The target is a DUF4871 domain-containing protein from unclassified Bacillaceae.

Target sequence: MNIKWTSISLLFILAVSLLYGCSGEESWKPSETFTHDHLTLYGVEGTFGMVKVNGEADEPAFPVGQGRQYDLFFLGDSKEFGGATYTMMATHQGTEEAVQLYEGEIANNRSGAKLFLDEAGLWKISVTVDERPFASFIVEVDEK

Starting nanobody (VHH), numbered sequentially along the chain: EVQLVESGGGLVQAGGSLRLSCVASGINVNLDYAAWYRQPPGNERDWVATILGNVIYYADSVKGRFTVSRDNAKNTLYLQMNSLEPEDTATYYCWDLDDRIWGQGTLVTVSS

Predicted starting complex, target first:
């Protein structure tokens, strides 16, 4: 009985399917924080940073289901942001829909945002300045 | 190891249309957060469009004429360019925001 070809084909198909399956879902991890002026910031070092400035000391940096205030830092040596508008968007892991978290104006390379994230887990935050791409990074939203 | 490859450029008459593609290759790369730029001959790169998942922004000069779409299964970003004008002549680049990498570009020439 000659079954060699069918067995080889099945193994090849299974191996190819496993390789595709492994790349079917993106593996996200929280982006590294960085230090700026003695603050630990979430963002992209040298480009953008944010830090929660209210809430309880023992809560997560990004608590689920609670509005929190964040200070925003627009970084860069040769950029001038005065009068520009930023927009913060976020995408929850496993979805394609970006939702707007906040928007505002930049003054003195700073701004502020009040954020509300209603799902726990990993979120990719993106920032645009005058609609141009500026920064993206991943944070973990946790329950208290 | 991550690469972006644009294609679909060429010579087209004013009023014509072209569809550009940007294919991302490499492990764990996608084009959910991306942009299109163009560089006219002898000039700086100009912003064309920003893509943030389902949200798309366009430069005023192309709004209404250019449309971005995406095929996530093929890891491909598209730029549909209609009603082309000679001022649209440029090398078109896609840019990936997450990894901050550029493609090699594809030349579009619009003749009058």
């Amino acid at each position: 009985m000659n079954i060699k070809w069918t067995s080889i084909s099945l193994l090849f198909i299974l191996a190819v399917s496993l390789l595709y399956g492994c790349s079917g879902e993106e593996s996200w991890k929280p982006s590294e924080t960085f230090t700026h002026d003695h603050l630990t910031l979430y963002g992209v070092e040298g480009t953008f940073g944010m830090v929660k400035v209210n809430g309880e000391a023992d809560e997560p940096a990004f608590p689920v289901g609670q509005g929190r205030q964040y200070d925003l830092f627009f970084l860069g040596d040769s950029k001038e942001f005065g009068g520009a508008t930023y927009t913060m968007m976020a995408t929850h892991q496993g979805t394609e829909e970006a939702v707007q978290l906040y928007e505002g104006e930049i003054a003195n390379n700073r701004s502020g945002a009040k954020l509300f994230l209603d799902e726990a887990g990993l979120w990719k935050i993106s920032v645009t300045v005058d609609e141009r791409p500026f920064a993206s990074f991943i944070v973990e939203v946790d329950e208290k | 190891e991550v690469q972006l490859v644009e294609s679909g450029g060429g010579l087209v008459q004013a009023g014509g249309s072209l569809r550009l593609s940007c294919v991302a290759s490499g492990i764990n790369v996608n084009l959910d957060y991306a942009a299109w730029y163009r560089q006219p001959p002898g000039n700086e790169r100009d912003w064309v469009a920003t893509i943030l998942g389902n949200v798309i922004y366009y430069a005023d000069s192309v709004k209404g004429r250019f449309t971005v779409s995406r095929d996530n299964a093929k890891n491909t970003l598209y730029l549909q360019m209609n009603s082309l004008e000679p001022e649209d002549t440029a090398t078109y680049y896609c840019w990936d925001l997450d990894d901050r990498i550029w493609g090699q570009g594809t030349l579009v020439t619009v003749s009058s």

All structures and outcomes here are computed rather than measured, with each effect resting on how a structure prediction model rates the interface.

The first step is N28L in the binder's CDR1, and predicted affinity falls sharply. N28 only grazes target E26, and with leucine in its place the model cannot settle on a binding arrangement. A polar amide may suit this spot beside an acidic loop better than a hydrocarbon side chain, but so faint a contact does not explain so large a loss. The starting design remains the running best.

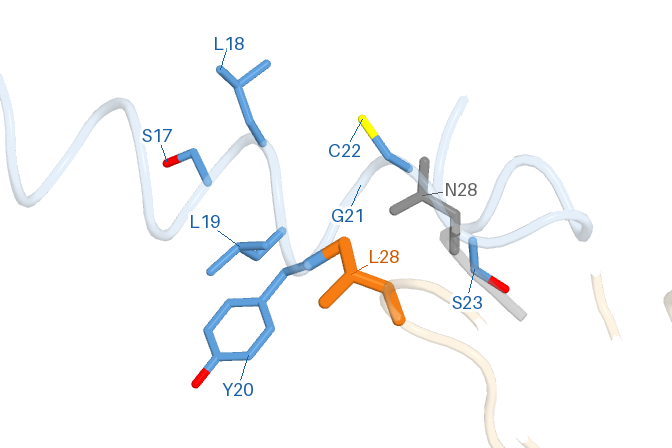
N28L is shown with target residues S17 to S23, with the old side chain in gray, the new one in orange and the target in blue, as in all close-ups. These views use one predicted model apiece and draw its polar contacts as dashes; the text goes by what most predictions agree on, which may be fewer bonds.

The next step pairs swaps in CDR1 and CDR2, Y33L/Y57W, and the variant is more likely to bind, by the model. Binder Y33 hydrogen-bonds to target T91 and lies against K124, S126 and S136, whereas L33 rests on target P133. Binder W57 keeps the tyrosine's contact with target E131 and also reaches T128. The pose shifts: binder L52 moves from target T128 to M89 and S126, L97 leaves target S136, and R100 loses its hydrogen bond to the backbone of target F134. Leucine plausibly suits the nonpolar proline ring while the broader indole covers more surface, though the two contributions cannot be separated. Both swaps enter the running best.

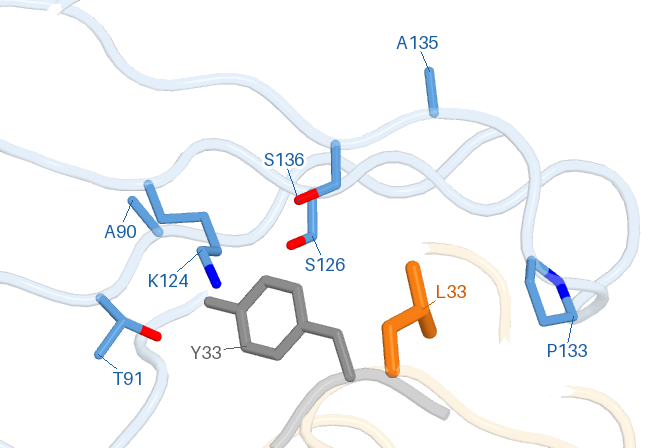
Y33L is shown with target A90, T91, K124, S126, P133, A135 and S136.

With N54D in CDR2, predicted affinity falls. In the running best, N54 has no lasting contact with the target. Aspartate is almost the same size but places a negative charge near target E97, so repulsion is the likely cost. The asparagine stays.

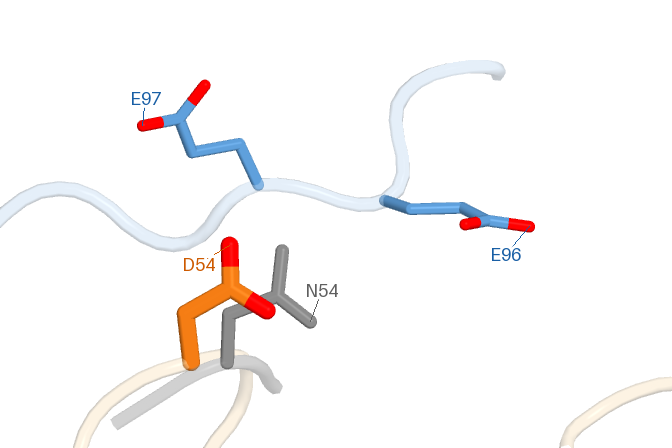
N54D is shown with target E96 and E97.

T50R, also in CDR2, leaves the nanobody much less likely to bind, by the model. T50 hydrogen-bonds to the backbone of target E131 and sits against P133, and the arginine variant cannot be placed with confidence. Although a positive charge might seem to suit E131, the long side chain probably cannot fit where threonine makes its short-range contacts. The swap is dropped.

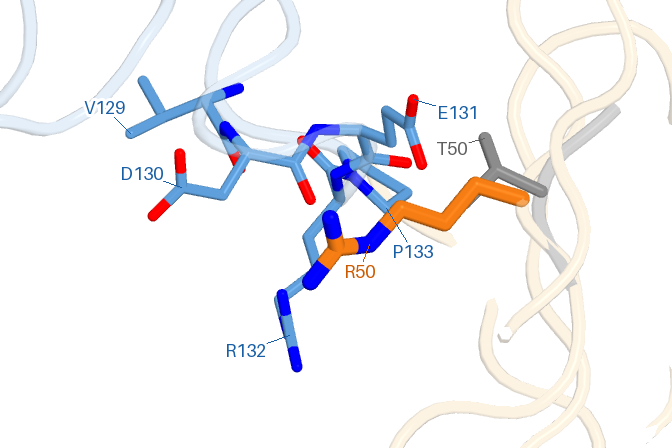
T50R, laid onto the earlier design's pose, is shown with target V129, D130, E131, R132 and P133.

Predicted affinity falls steeply with L52R. This CDR2 leucine lies across target M89 and S126, and no reliable complex emerges once it is replaced. Arginine would bring a long, charged side chain to an uncharged patch, which probably disrupts the nonpolar contact with the methionine. The running best keeps L52.

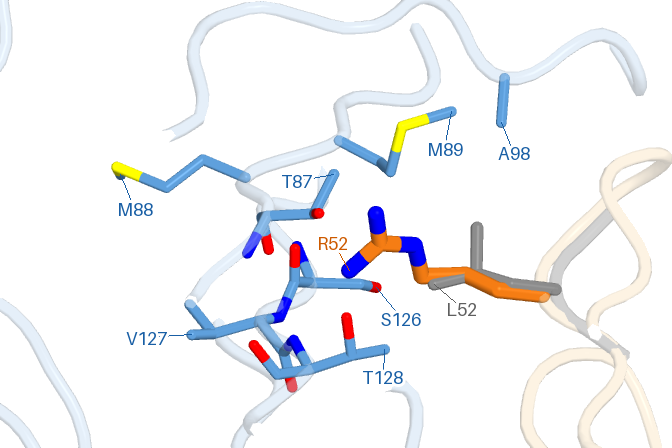
L52R, laid onto the earlier design's pose, is shown with target T87, M88, M89, A98, S126, V127 and T128.

The step N54H/L97F changes CDR2 and CDR3 together, and the result is far less likely to bind, by the model. Binder N54 has no stable contact to lose, but L97 fits against target P133, F134 and A135. The variant's position on the target is uncertain, so there are no new contacts to interpret. A rigid phenyl ring may crowd that strand, although the histidine could also be responsible. Neither swap is kept.

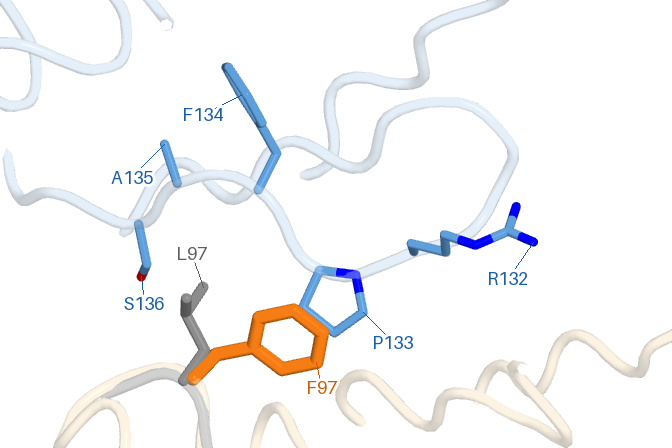
L97F, laid onto the earlier design's pose, is shown with target R132 through S136.

For D32E/L97F, predicted affinity again falls by a large margin. Binder D32 in CDR1 makes only slight contact with target K124, and glutamate preserves its charge while extending its reach. The model finds no dependable pose. Since the CDR1 swap is chemically modest, suspicion turns toward the phenylalanine, and the running best is unchanged.

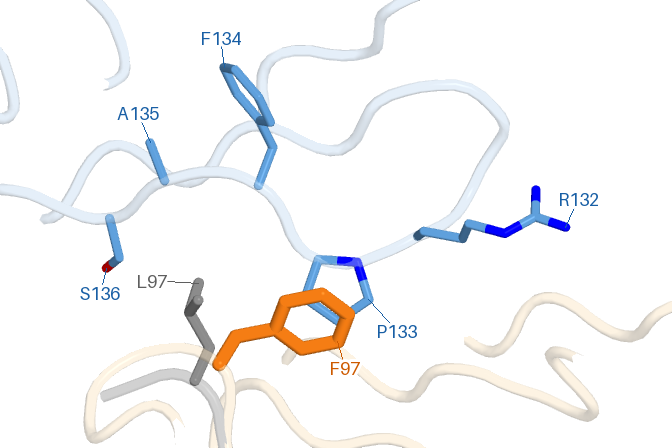
L97F from D32E/L97F, laid onto the earlier design's pose, is shown with target R132 through S136.

Combining G53R/L97F makes binding much less likely, by the model. Binder G53 in CDR2 just brushes target E96. Arginine could in principle pair with that acid, but it also adds bulk and restricts the backbone, and the complex is left unresolved. L97F is common to these three losses, which suggests a poor fit against the target's P133 to A135 stretch, yet it is never tested alone. Both swaps are discarded.

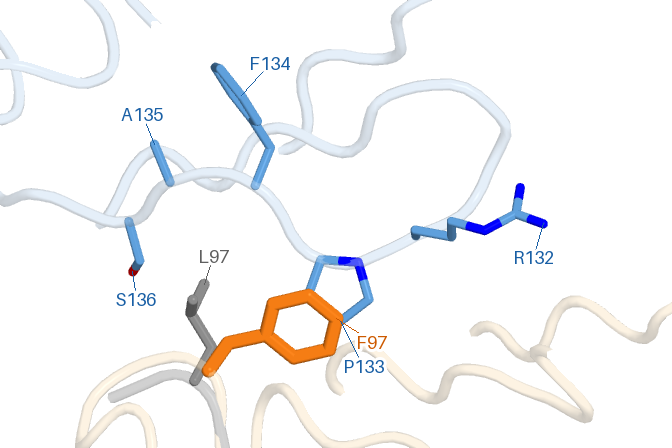
L97F from G53R/L97F, laid onto the earlier design's pose, is shown with target R132 through S136.

Predicted affinity rises with D99H in CDR3. Neither residue holds a steady contact with the target at this step, although binder framework residue N72 regains a hydrogen bond to target E96. Removing a negative charge may help near a surface rich in glutamates, but the local contacts do not explain the gain. H99 joins the running best.

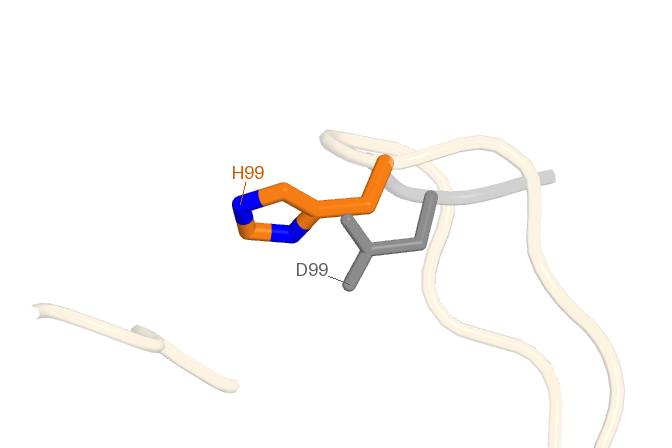
D99H is shown with no target residue close enough to be drawn.

After V55I in CDR2, the design is less likely to bind, by the model. Valine only skims target M89, whereas isoleucine presses against it, and the pose shifts. The extra carbon may gain its local contact at the expense of the fit elsewhere. V55 is retained.

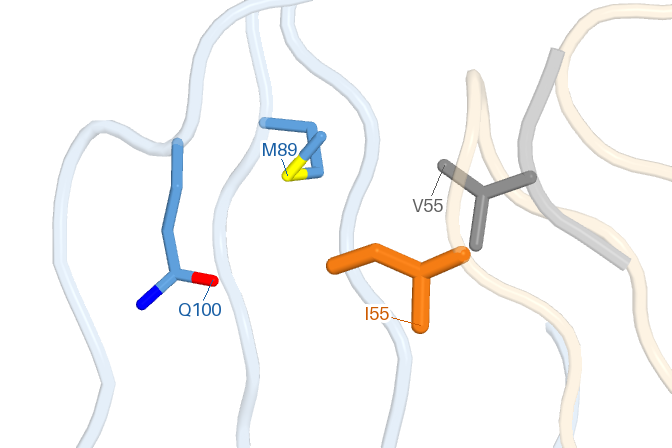
V55I is shown with target M89 and Q100.

The CDR3 swap L97D comes next, and predicted affinity rises. Leucine lies along target P133, F134 and A135. Aspartate keeps the P133 contact and hydrogen-bonds to both the backbone and the side chain of target S136, while neighboring binder D98 loses its own bond to that serine. A compact hydrogen-bond acceptor appears to suit this strand better than a nonpolar group, which is also consistent with the phenylalanine results. D97 is carried forward.

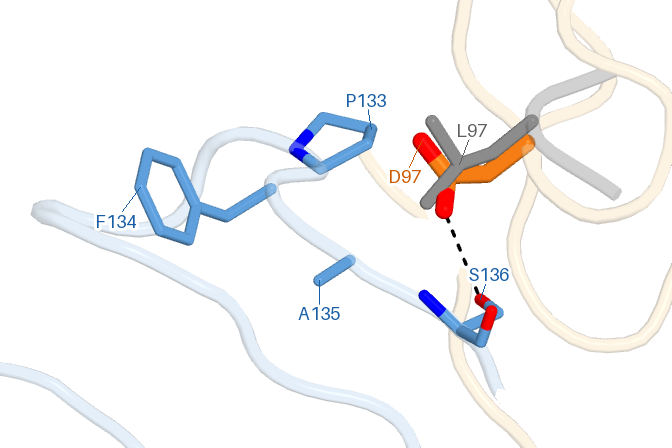
L97D is shown with target P133, F134, A135 and S136.

N30Y in CDR1 makes the nanobody more likely to bind, by the model. N30 has only a glancing contact with target K124, whereas the tyrosine lies against target E96. Binder L31 now meets E96 as well, L52 reaches target A98, and binder D98 recovers its hydrogen bond to target S136. The ring probably extends the interface over the acidic loop without adding a repelling charge. This variant becomes the running best.

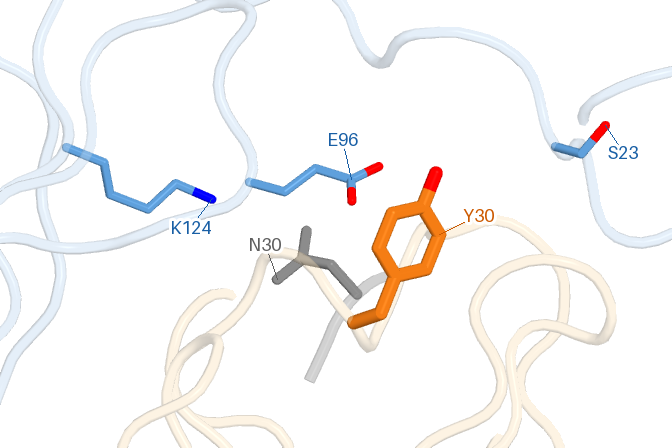
N30Y is shown with target S23, E96 and K124.

With T50Y/D97P, predicted affinity falls a long way. The swaps remove binder T50, which bonds to the backbone of target E131, and binder D97, which bonds to target S136. Both residues also touch target P133, and without them no trustworthy pose is found. Tyrosine may be too large for position 50, as arginine seems to be, while proline lacks the carboxylate and constrains CDR3. Either could account for the loss, and neither is adopted.

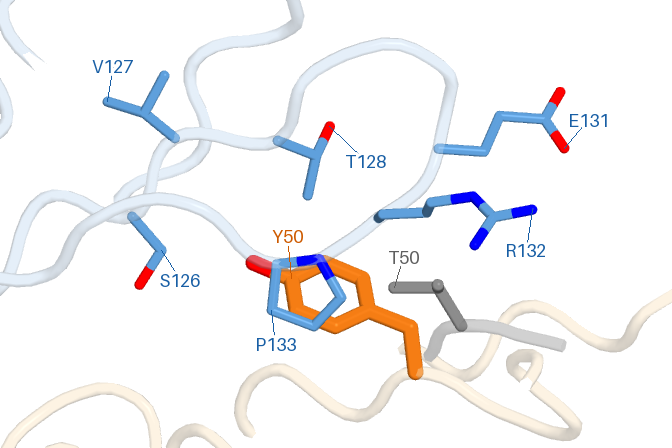
T50Y is shown with target S126, V127, T128, E131, R132 and P133.

Shortening a CDR1 side chain with L33V leaves the design far less likely to bind, by the model. In the running best, L33 spans target S126 and P133, but valine reaches only the proline. Binder Y30 gains a hydrogen bond to target E96, while N72 loses its bond there, L52 leaves target A98, and D98 no longer nestles against target S136. Leucine's length seems necessary to bridge the two strands and seat the surrounding loops, so it stays.

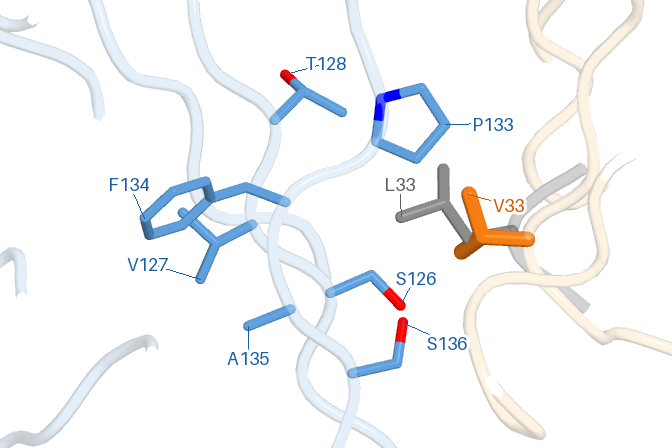
L33V is shown with target S126, V127, T128 and P133 through S136.

The CDR1 pair G26Y/L33S brings a large fall in predicted affinity. Binder G26 has no regular contact, and tyrosine there merely grazes target E26. S33 hydrogen-bonds to target K124 and S126 but gives up P133. Binder N54 gains a bond to the backbone of target A98, while L31, L52 and W57 lose contact with target E96, A98 and T128, respectively. The new polar bonds probably cannot replace the lost packing, in line with L33V, although G26Y may contribute. The running best stands.

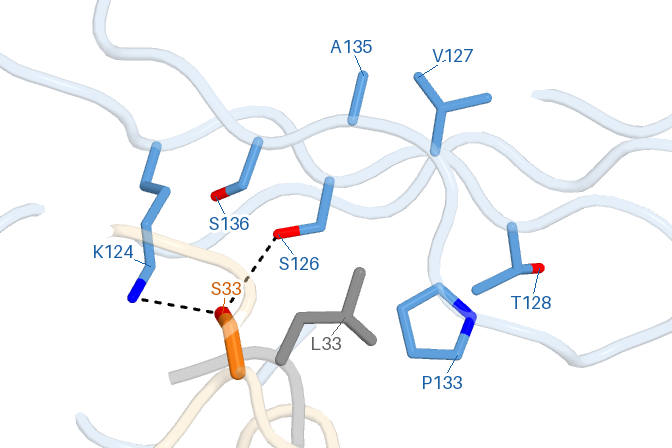
L33S is shown with target K124, S126, V127, T128, P133, A135 and S136.

The best design overall carries N30Y/Y33L/Y57W/L97D/D99H. Its predicted affinity is far above that of the start, and its interface is modelled with confidence.

Final sequence: EVQLVESGGGLVQAGGSLRLSCVASGINVYLDLAAWYRQPPGNERDWVATILGNVIWYADSVKGRFTVSRDNAKNTLYLQMNSLEPEDTATYYCWDDDHRIWGQGTLVTVSS

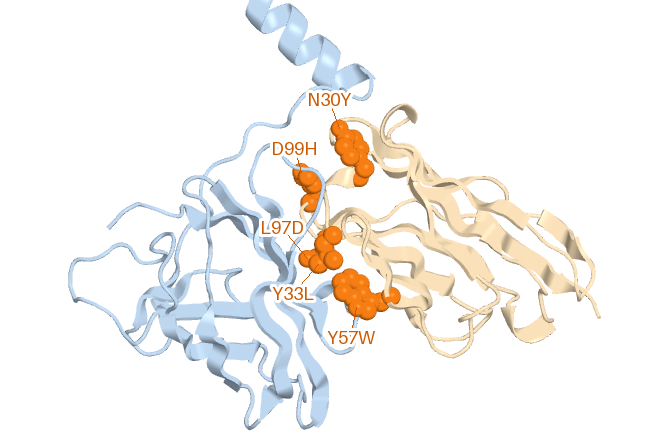
The whole final complex is shown with the target in pale blue, the binder in pale orange and the side chains that differ from the start as orange spheres.

The predictions favor a binder that surrounds target P133 with closely fitting side chains, here L33, A35, T50, W95 and D97. Position 33 does best with leucine, which also reaches target S126, and position 50 with a small threonine that bonds to the backbone of target E131. Alongside, a nonpolar L52 covers target M89, A98 and S126, while binder W47 and W57 lie over target E131 and its neighbors R132 and T128.

Around this core, the model favors short acids at binder positions 97 and 98 for target S136, with D98 and D32 forming salt bridges to target K124. The acidic loops are best met by uncharged residues: binder Y30, L31 and N72 at target E96, and N28 and H99, which in the final model hydrogen-bond to the G24 backbone and E26, respectively. The predictions argue against arginine at binder positions 50 or 52, a shorter side chain at 33, aspartate at 54, leucine at 28 and isoleucine at 55. Phenylalanine or proline at 97 and tyrosine at 50 also look unfavorable, though they appear only alongside other swaps.